# Reading an antibody interface on a DUF433 protein

An aspartate sits in a loop just past a helix in our target, a DUF433 domain-containing protein from Halobacteriales. Side chains from both chains of the starting antibody Fv gather around it.

Target sequence: MAQRTARIVTDEAVMGGEPRIEGHRISVRQVADWVEKGDLSAKTVADRYDLDIADVYRALTYYHEHPGEMAEVRRRRAEREARARKRAAVTPEDFENASSSEIDEPE

Starting Fv: VH: EVQLQQSGAELVKPGASVKLSCTASGFTLTYRAMHWVKQRPEQGLEWIGRILPRSGSTKYDPKFQGKATITADTSSNAAYLQLSSLTSEDTAVYFCARRDYDYTYWGQGTLVTVSS VL: DIVLTQSPASLAVSLGQRATISCRASESNSDDQLNETHWYQQKPGQPPKLLIYRNSNLASGIPTRFSGSGSRTDFTLTINPVEADDVATYYCQQSKGGLYAFGGGTKLEIK

Modelled complex:
């Protein structure tokens, strides 16, 4: 019987193995960030990213049912970003990347 | 690898209908939105609408309501655009496109010519 | 309805110089159904090609001399430096509430 909703899947070659919506490069973490941190409705996320709304709710359900896995996902991502920032800090472009967020002079 | 193959050019009479196809290869259409875009000769791009193939959910630009009908057949891995009550204003190239989060694949386009 | 006004309609730029293309939306994209601006390049006889997605993200394989920026109702595509391969028509595209619209296009030529 054909499924009406996409599964939550992992693949080490896609988004570093993060849980994601089947058939998309949209992770459970991204959906959670958009809805719960970004204050977007599930309908808005579905419309914006061309998703069936059931897939948005499935991603949110997965997020809340797997807090340990999701915490590890966020920890690994933070570590990769810190390493990338450290490596970038040894090139001329590092100054520009760092200034894109919080290095501006006080005003 | 990922390809959207569109059906061949159409020469049709005013008042008729036409149904264009867009067949996906290299991926399963079921989980991906399919968009249709119109481009009249030497004119800009016009978004017609899109379908979510698994649910059949569609959205259209209001100016194409009643003109265009988008369908999909997941068993054939294809999406379709039907245009009704054709006039000379419908003479255009019609593209299908797969919209992803971070990229868009396009078909090669299908020319529809409406000629009396 | 989303109405996008692209300007200029045509632009002639010397090689190595900066080209700037503007896209203005009739409605703000700051509500809870946020618009995302995409930029496309189209050469004659070819389908469009994605350059910039979601306001400022560079699509895979696109040179860093292309960039997107902007906020609220005003968005910009910048090409710096312009190269001969950039002769094309450029379109902005926005979405709101799951509906999409294209700007009228900007033809870029080398003078």
């Amino acid at each position: 019987m054909a499924q009406r909703t996409a599964r939550i899947v992992t693949d080490e070659a896609v988004m570093g193995g993060e849980p994601r919506i089947e058939g998309h490069r949209i992770s459970v973490r991204q959906v959670a960030d958009w809805v719960e941190k970004g204050d977007l409705s599930a309908k808005t996320v579905a419309d914006r990213y061309d998703l069936d709304i059931a897939d948005v709710y499935r991603a949110l359900t997965y997020y809340h049912e797997h807090p340990g896995e999701m915490a590890e996902v966020r920890r690994r991502r933070a570590e990769r970003e810190a390493r990338a920032r450290k490596r970038a800090a040894v090139t001329p472009e590092d100054f520009e990347n760092a200034s894109s967020s919080e290095i501006d002079e006080p005003e | 690898e990922v390809q959207l193959q569109q059906s061949g050019a159409e020469l049709v009479k005013p008042g008729a209908s036409v149904k264009l196809s867009c067949t996906a290869s290299g991926f399963t259409l079921t989980y991906r939105a399919m968009h249709w875009v119109k481009q009249r000769p030497e004119q800009g791009l016009e978004w017609i609408g899109r379908i979510l193939p698994r649910s059949g959910s569609t959205k259209y630009d209001p100016k194409f309501q009643g003109k265009a009908t988008i369908t999909a057949d997941t068993s054939s891995n294809a999406a379709y655009l039907q245009l009704s009550s054709l006039t000379s204003e419908d003479t255009a190239v019609y593209f299908c496109a797969r919209r992803d989060y971070d990229y868009t694949y396009w078909g090669q386009g299908t020319l529809v010519t409406v000629s009396s | 309805d989303i109405v996008l006004t692209q300007s200029p309609a045509s632009l002639a730029v010397s090689l190595g110089q900066r080209a700037t293309i503007s896209c203005r939306a009739s409605e703000s994209n700051s509500d809870d159904q946020l618009n995302e601006t995409h930029w496309y390049q189209q050469k004659p006889g070819q389908p469009p090609k994605l350059l910039i997605y979601r306001n400022s993200n560079l699509a895979s394989g696109i040179p860093t001399r292309f960039s997107g920026s902007g906020s609220r109702t005003d968005f910009t595509l910048t090409i710096n430096p312009v190269e001969a391969d950039d002769v094309a028509t450029y379109y902005c595209q926005q979405s709101k509430g799951g509906l999409y619209a294209f700007g009228g296009g900007t033809k870029l030529e080398i003078k």

Every structure and every effect on binding described here is computed, not measured. Antibody residues carry H: or L: for the heavy or light chain, target residues have no prefix, and numbering runs sequentially along each chain. Each trial makes a substitution in the parent, the best design so far.

## The heavy chain around Asp50 and Gly23

Trial 1 makes H:Ala33→Val, and one would expect this variant to bind far more weakly than the parent. The alanine, in CDR-H1, rests against Asp50. With valine the complex cannot be modelled reliably, which suggests there is too little room for a branched side chain.

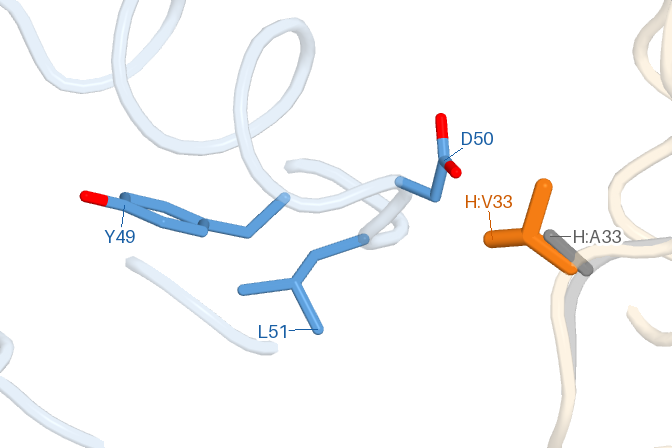
H:Ala33→Val laid onto the parent's pose near Tyr49, Asp50 and Leu51, with the old side chain gray, the new one orange and target residues blue. Throughout, dashed lines are the polar contacts of just the one model drawn; the discussion ignores those that don't recur across predictions.

Trial 2 looks at H:Leu52→Val in CDR-H2, and the prediction is sharply reduced binding. Leucine lies against Asp50 and Asp52, whereas the variant finds no convincing placement. The shorter valine may fail to reach across this loop.

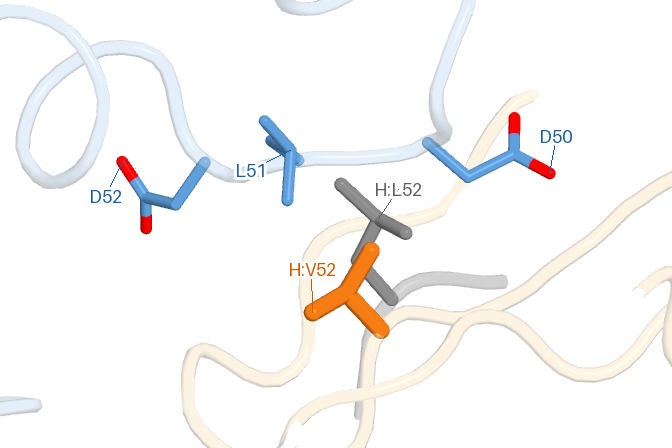
H:Leu52→Val beside Asp50, Leu51 and Asp52.

Trial 3 puts H:Tyr31→Thr in CDR-H1, giving a binder predicted to be on par with the parent. Tyrosine covers Ala6, Glu22 and Gly23 and makes a backbone hydrogen bond to His24, while threonine only grazes the target. The pose shifts, and among other changes H:His35 loses its hydrogen bond to Asp50 and H:Tyr101 trades Trp34 for Arg25. These contacts do not explain the even result, and the parent stays.

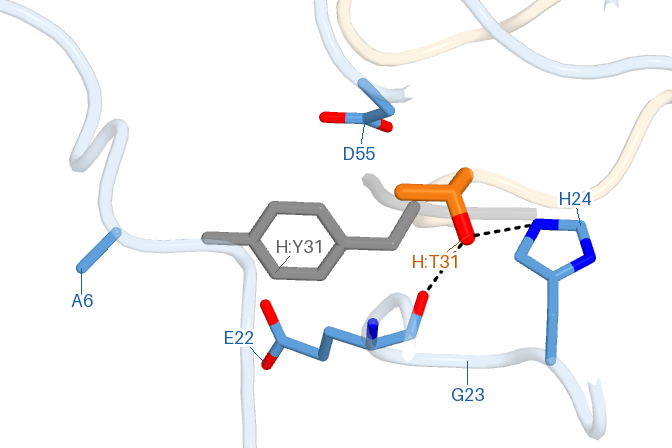
H:Tyr31→Thr with Ala6, Glu22, Gly23, His24 and Asp55.

With H:Leu52→Asn present in trial 4, the binder's hold is predicted to loosen greatly. No dependable model of the complex emerges. Asparagine is close to leucine in size but polar, so the contact with Asp50 and Asp52 probably relies on nonpolar surface, even though both partners are charged.

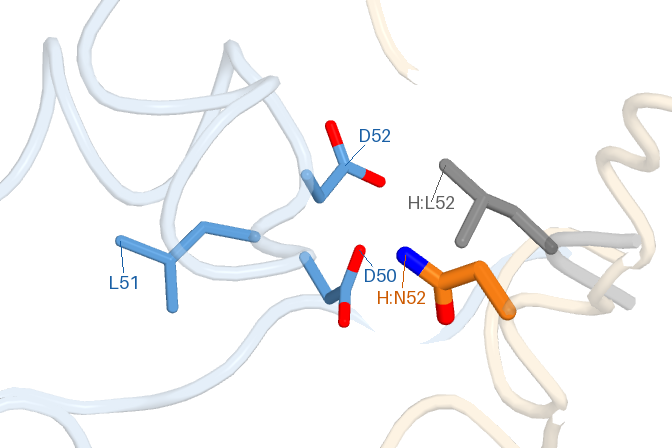
H:Leu52→Asn beside Asp50, Leu51 and Asp52.

For H:Tyr101→Phe, trial 5, predicted affinity is essentially unaltered. This CDR-H3 tyrosine sits against Ile26, Trp34 and Tyr49, while phenylalanine instead meets Pro106 and Glu107 at the target's C-terminus. H:Arg32 also stops packing against Gly23. The hydroxyl seems dispensable, but removing it brings no advantage, so tyrosine remains.

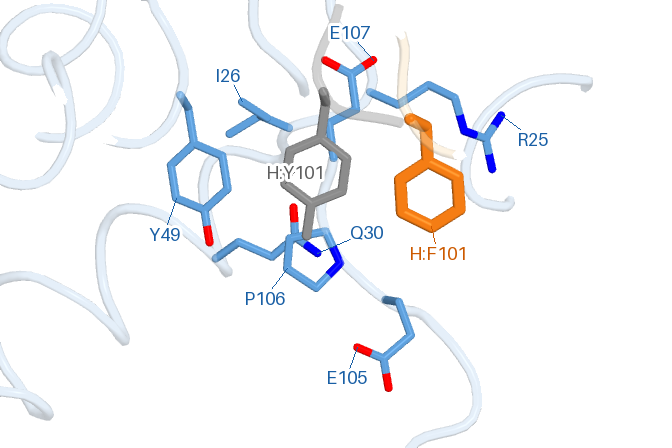
H:Tyr101→Phe among target residues including Ile26, Tyr49, Pro106 and Glu107.

In trial 6, H:Ala33→Gly behaves in the model as an improved binder, and it becomes the parent. Glycine hardly reaches Asp50, and H:His35 now presses against that residue. Together with the valine result, this suggests that less bulk lets the aspartate settle closer to the histidine. The gain comes despite the loss of two salt bridges, H:Arg50 to Asp50 and H:Asp102 to Arg25, and of the hydrogen bond from L:Tyr100 to Asp50.

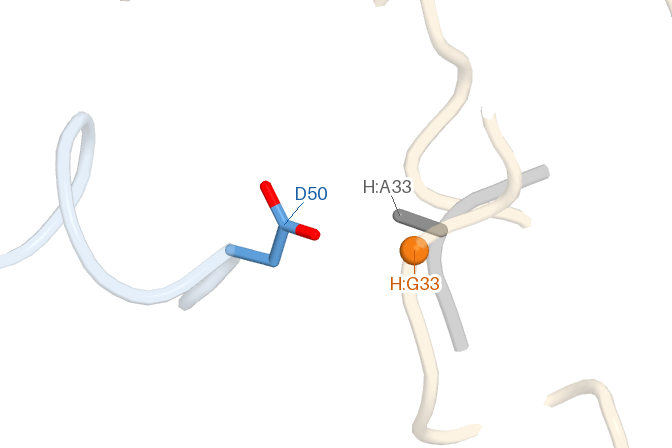
H:Ala33→Gly next to Asp50.

## The flanks, from Tyr49 and Arg48 to Glu22

Trial 7 makes H:Tyr101→Asn, which one would expect to bind more weakly than the new parent. The tyrosine now contacts Trp34, Tyr49 and Glu102, but asparagine merely brushes Tyr49. Since phenylalanine is tolerated in the starting design, the broad aromatic ring is probably what counts. Tyrosine is kept.

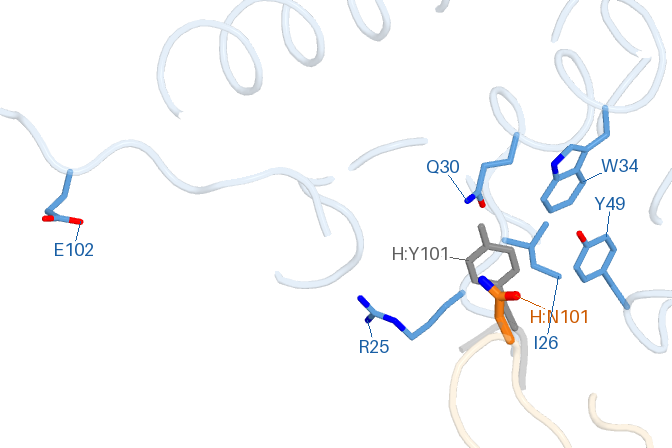
H:Tyr101→Asn among target residues including Trp34, Tyr49 and Glu102.

Trial 8 examines L:Asp32→Gly in CDR-L1, and the prediction is no real change in binding. Aspartate only skims Thr44 and Arg48, and glycine makes no lasting contact, as befits a peripheral position. H:Tyr101 regains Ile26 and H:Asp102 regains its salt bridge to Arg25, without net benefit. The substitution is set aside.

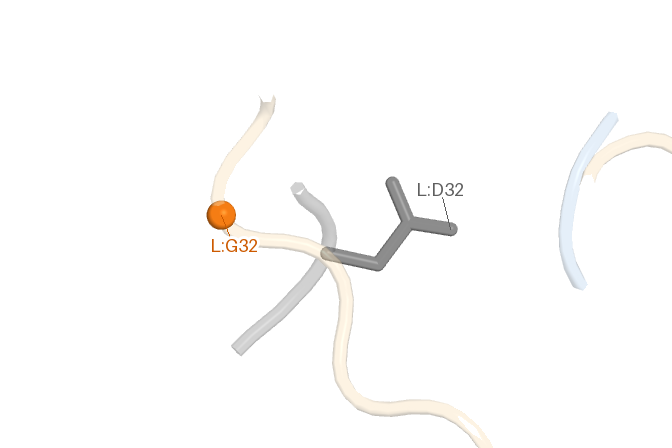
L:Asp32→Gly, with the parent laid onto the new pose and no target residue close enough to draw.

Trial 9 puts H:Tyr31→Arg in the binder, which is then predicted to be far poorer than the parent. Tyrosine lies over Glu22 and Gly23, with its backbone hydrogen bond to His24, while the variant cannot be placed with confidence. Arginine could in principle pair with Glu22, but a flexible, charged chain apparently cannot stand in for the flat ring.

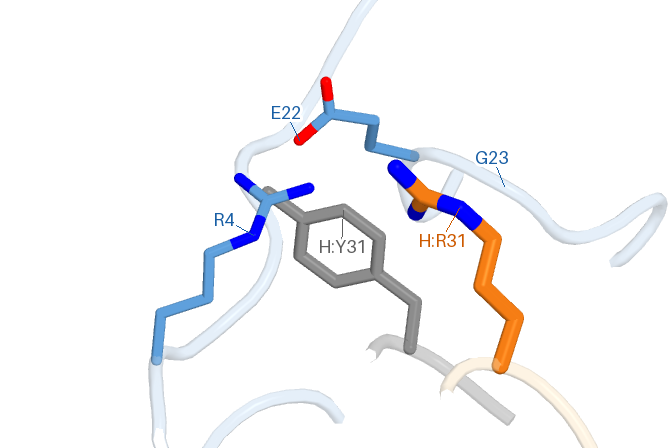
H:Tyr31→Arg near Arg4, Glu22 and Gly23.

With L:Gly97→Asn in CDR-L3, trial 10, the binder's grip is expected to hold steady. Glycine lightly touches Asp47, and asparagine is just as tentative with Lys43 and Asp47. There seems to be room for a side chain but no firm partner for this one, so glycine stays.

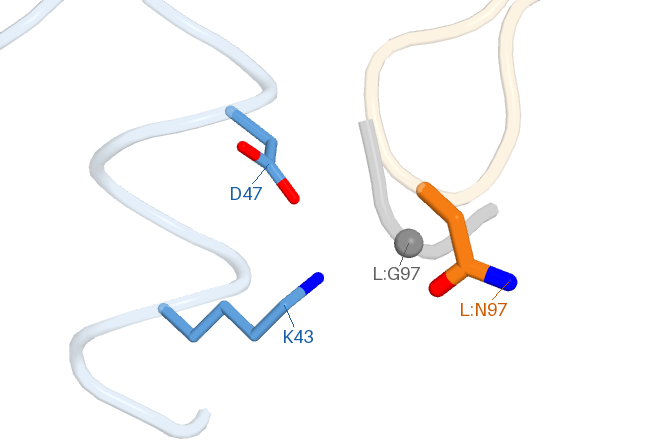
L:Gly97→Asn near Lys43 and Asp47.

For H:Arg54→Lys in CDR-H2, trial 11, computed affinity is about the same. Arginine leans on Gln3 and Asp52 and forms salt bridges with Asp52 and Asp55. Lysine keeps only the Asp55 bridge and sits near the like-charged Arg58, while packing elsewhere at His24 and Asp50 thins. Retaining a positive charge may be enough here. The parent is unchanged.

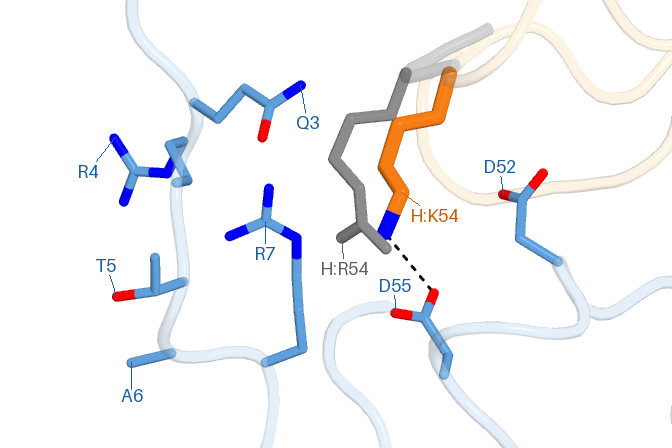
H:Arg54→Lys with Gln3 through Arg7, Asp52 and Asp55.

In trial 12, L:Glu36→Asn behaves in the model as a compromised binder and is dropped. This CDR-L1 glutamate packs against Arg48, forms a salt bridge with it and hydrogen bonds to Tyr49. The shorter, neutral asparagine keeps only the packing. L:Asn35 also comes against Arg48, while H:His35 loses its packing against Asp50. The missing charge pair and hydrogen bond are the likely cost.

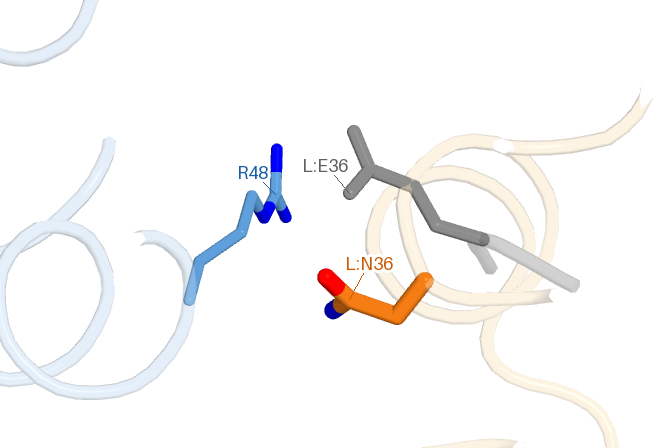
L:Glu36→Asn beside Arg48, with the parent laid onto the new pose.

## CDR-H1 and CDR-H2 against the target's loops

Trial 13 revisits H:Tyr31→Thr, and one would now expect far weaker binding than the parent's. Tyrosine engages Glu22, Gly23 and His24, whereas threonine yields no trustworthy complex and is not kept. This parent differs from that of trial 3 only by H:Gly33, so the design may have become more dependent on the ring. Tolerance in one background need not transfer to another.

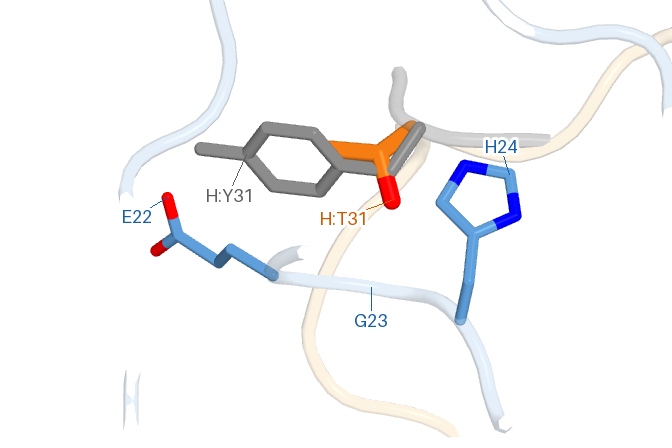
H:Tyr31→Thr with Glu22, Gly23 and His24.

Trial 14 looks at H:Leu52→Phe, and the prediction is enhanced binding, making this the parent. Phenylalanine keeps leucine's contacts with Asp50 and Asp52 and adds Leu51. A larger nonpolar surface plausibly suits this loop, consistent with the valine and asparagine results. The pose also moves, and H:Arg32 gains a hydrogen bond to His24. H:Arg54 switches a salt bridge from Asp52 to Glu22 while nearing the like-charged Arg7, and H:Lys59 loses both its bridge to Asp47 and its unfavorable approach to Lys43.

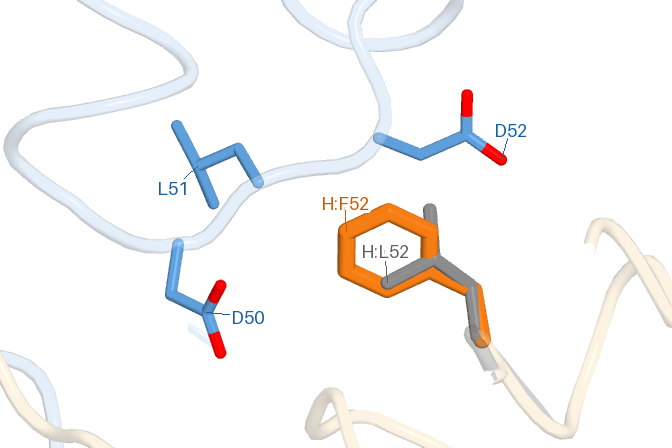
H:Leu52→Phe beside Asp50, Leu51 and Asp52, with the earlier binder laid onto the new pose.

Trial 15 puts H:Thr28→Asp in CDR-H1, giving a binder predicted to be better than the parent, and it is carried forward. Neither side chain makes a persistent target contact. The pose shifts and H:Arg54 comes to rest against Ala6, but the contacts do not show why this substitution helps.

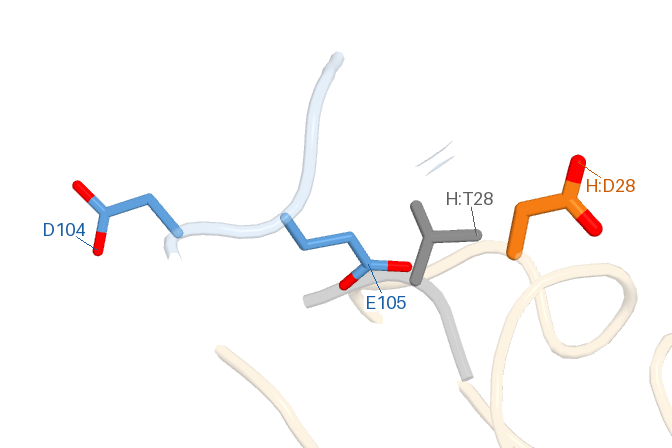
H:Thr28→Asp with Asp104 and Glu105.

## The interface as a whole

The best design is H:Thr28→Asp + H:Ala33→Gly + H:Leu52→Phe. It is predicted to bind far better than the starting Fv, and its interface is modelled with confidence.

Final Fv: VH: EVQLQQSGAELVKPGASVKLSCTASGFDLTYRGMHWVKQRPEQGLEWIGRIFPRSGSTKYDPKFQGKATITADTSSNAAYLQLSSLTSEDTAVYFCARRDYDYTYWGQGTLVTVSS VL: DIVLTQSPASLAVSLGQRATISCRASESNSDDQLNETHWYQQKPGQPPKLLIYRNSNLASGIPTRFSGSGSRTDFTLTINPVEADDVATYYCQQSKGGLYAFGGGTKLEIK

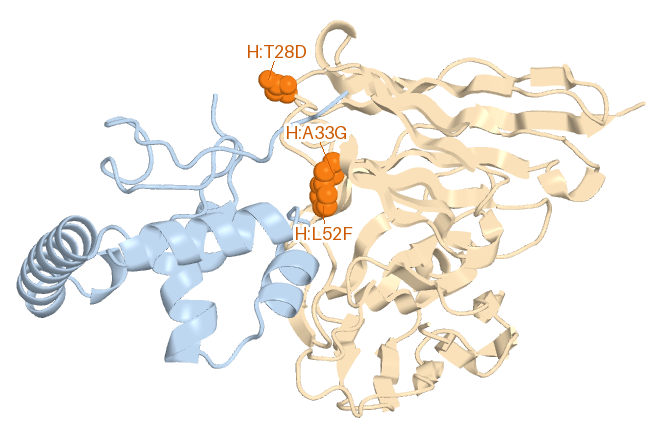
The final complex, with the target pale blue, the binder pale orange and side chains that differ from the start as orange spheres.

The predictions favor a close fit around the loop from Asp50 to Asp52: glycine at H:33, a large nonpolar ring at H:52, and hydrogen bonds to Asp50 from H:His35 and L:Tyr100. On the flanks, they favor H:Tyr31 over Glu22 and Gly23, an aromatic residue at H:101, and the negative charge of L:Glu36 opposite Arg48. Aspartate is preferred at H:28, perhaps for an indirect reason, while H:54, L:32 and L:97 each tolerate the one alternative tried.

The same predictions argue against valine at H:33, valine or asparagine at H:52, replacing the ring at H:31 or H:101 with a nonaromatic polar side chain, and giving up the charge at L:36.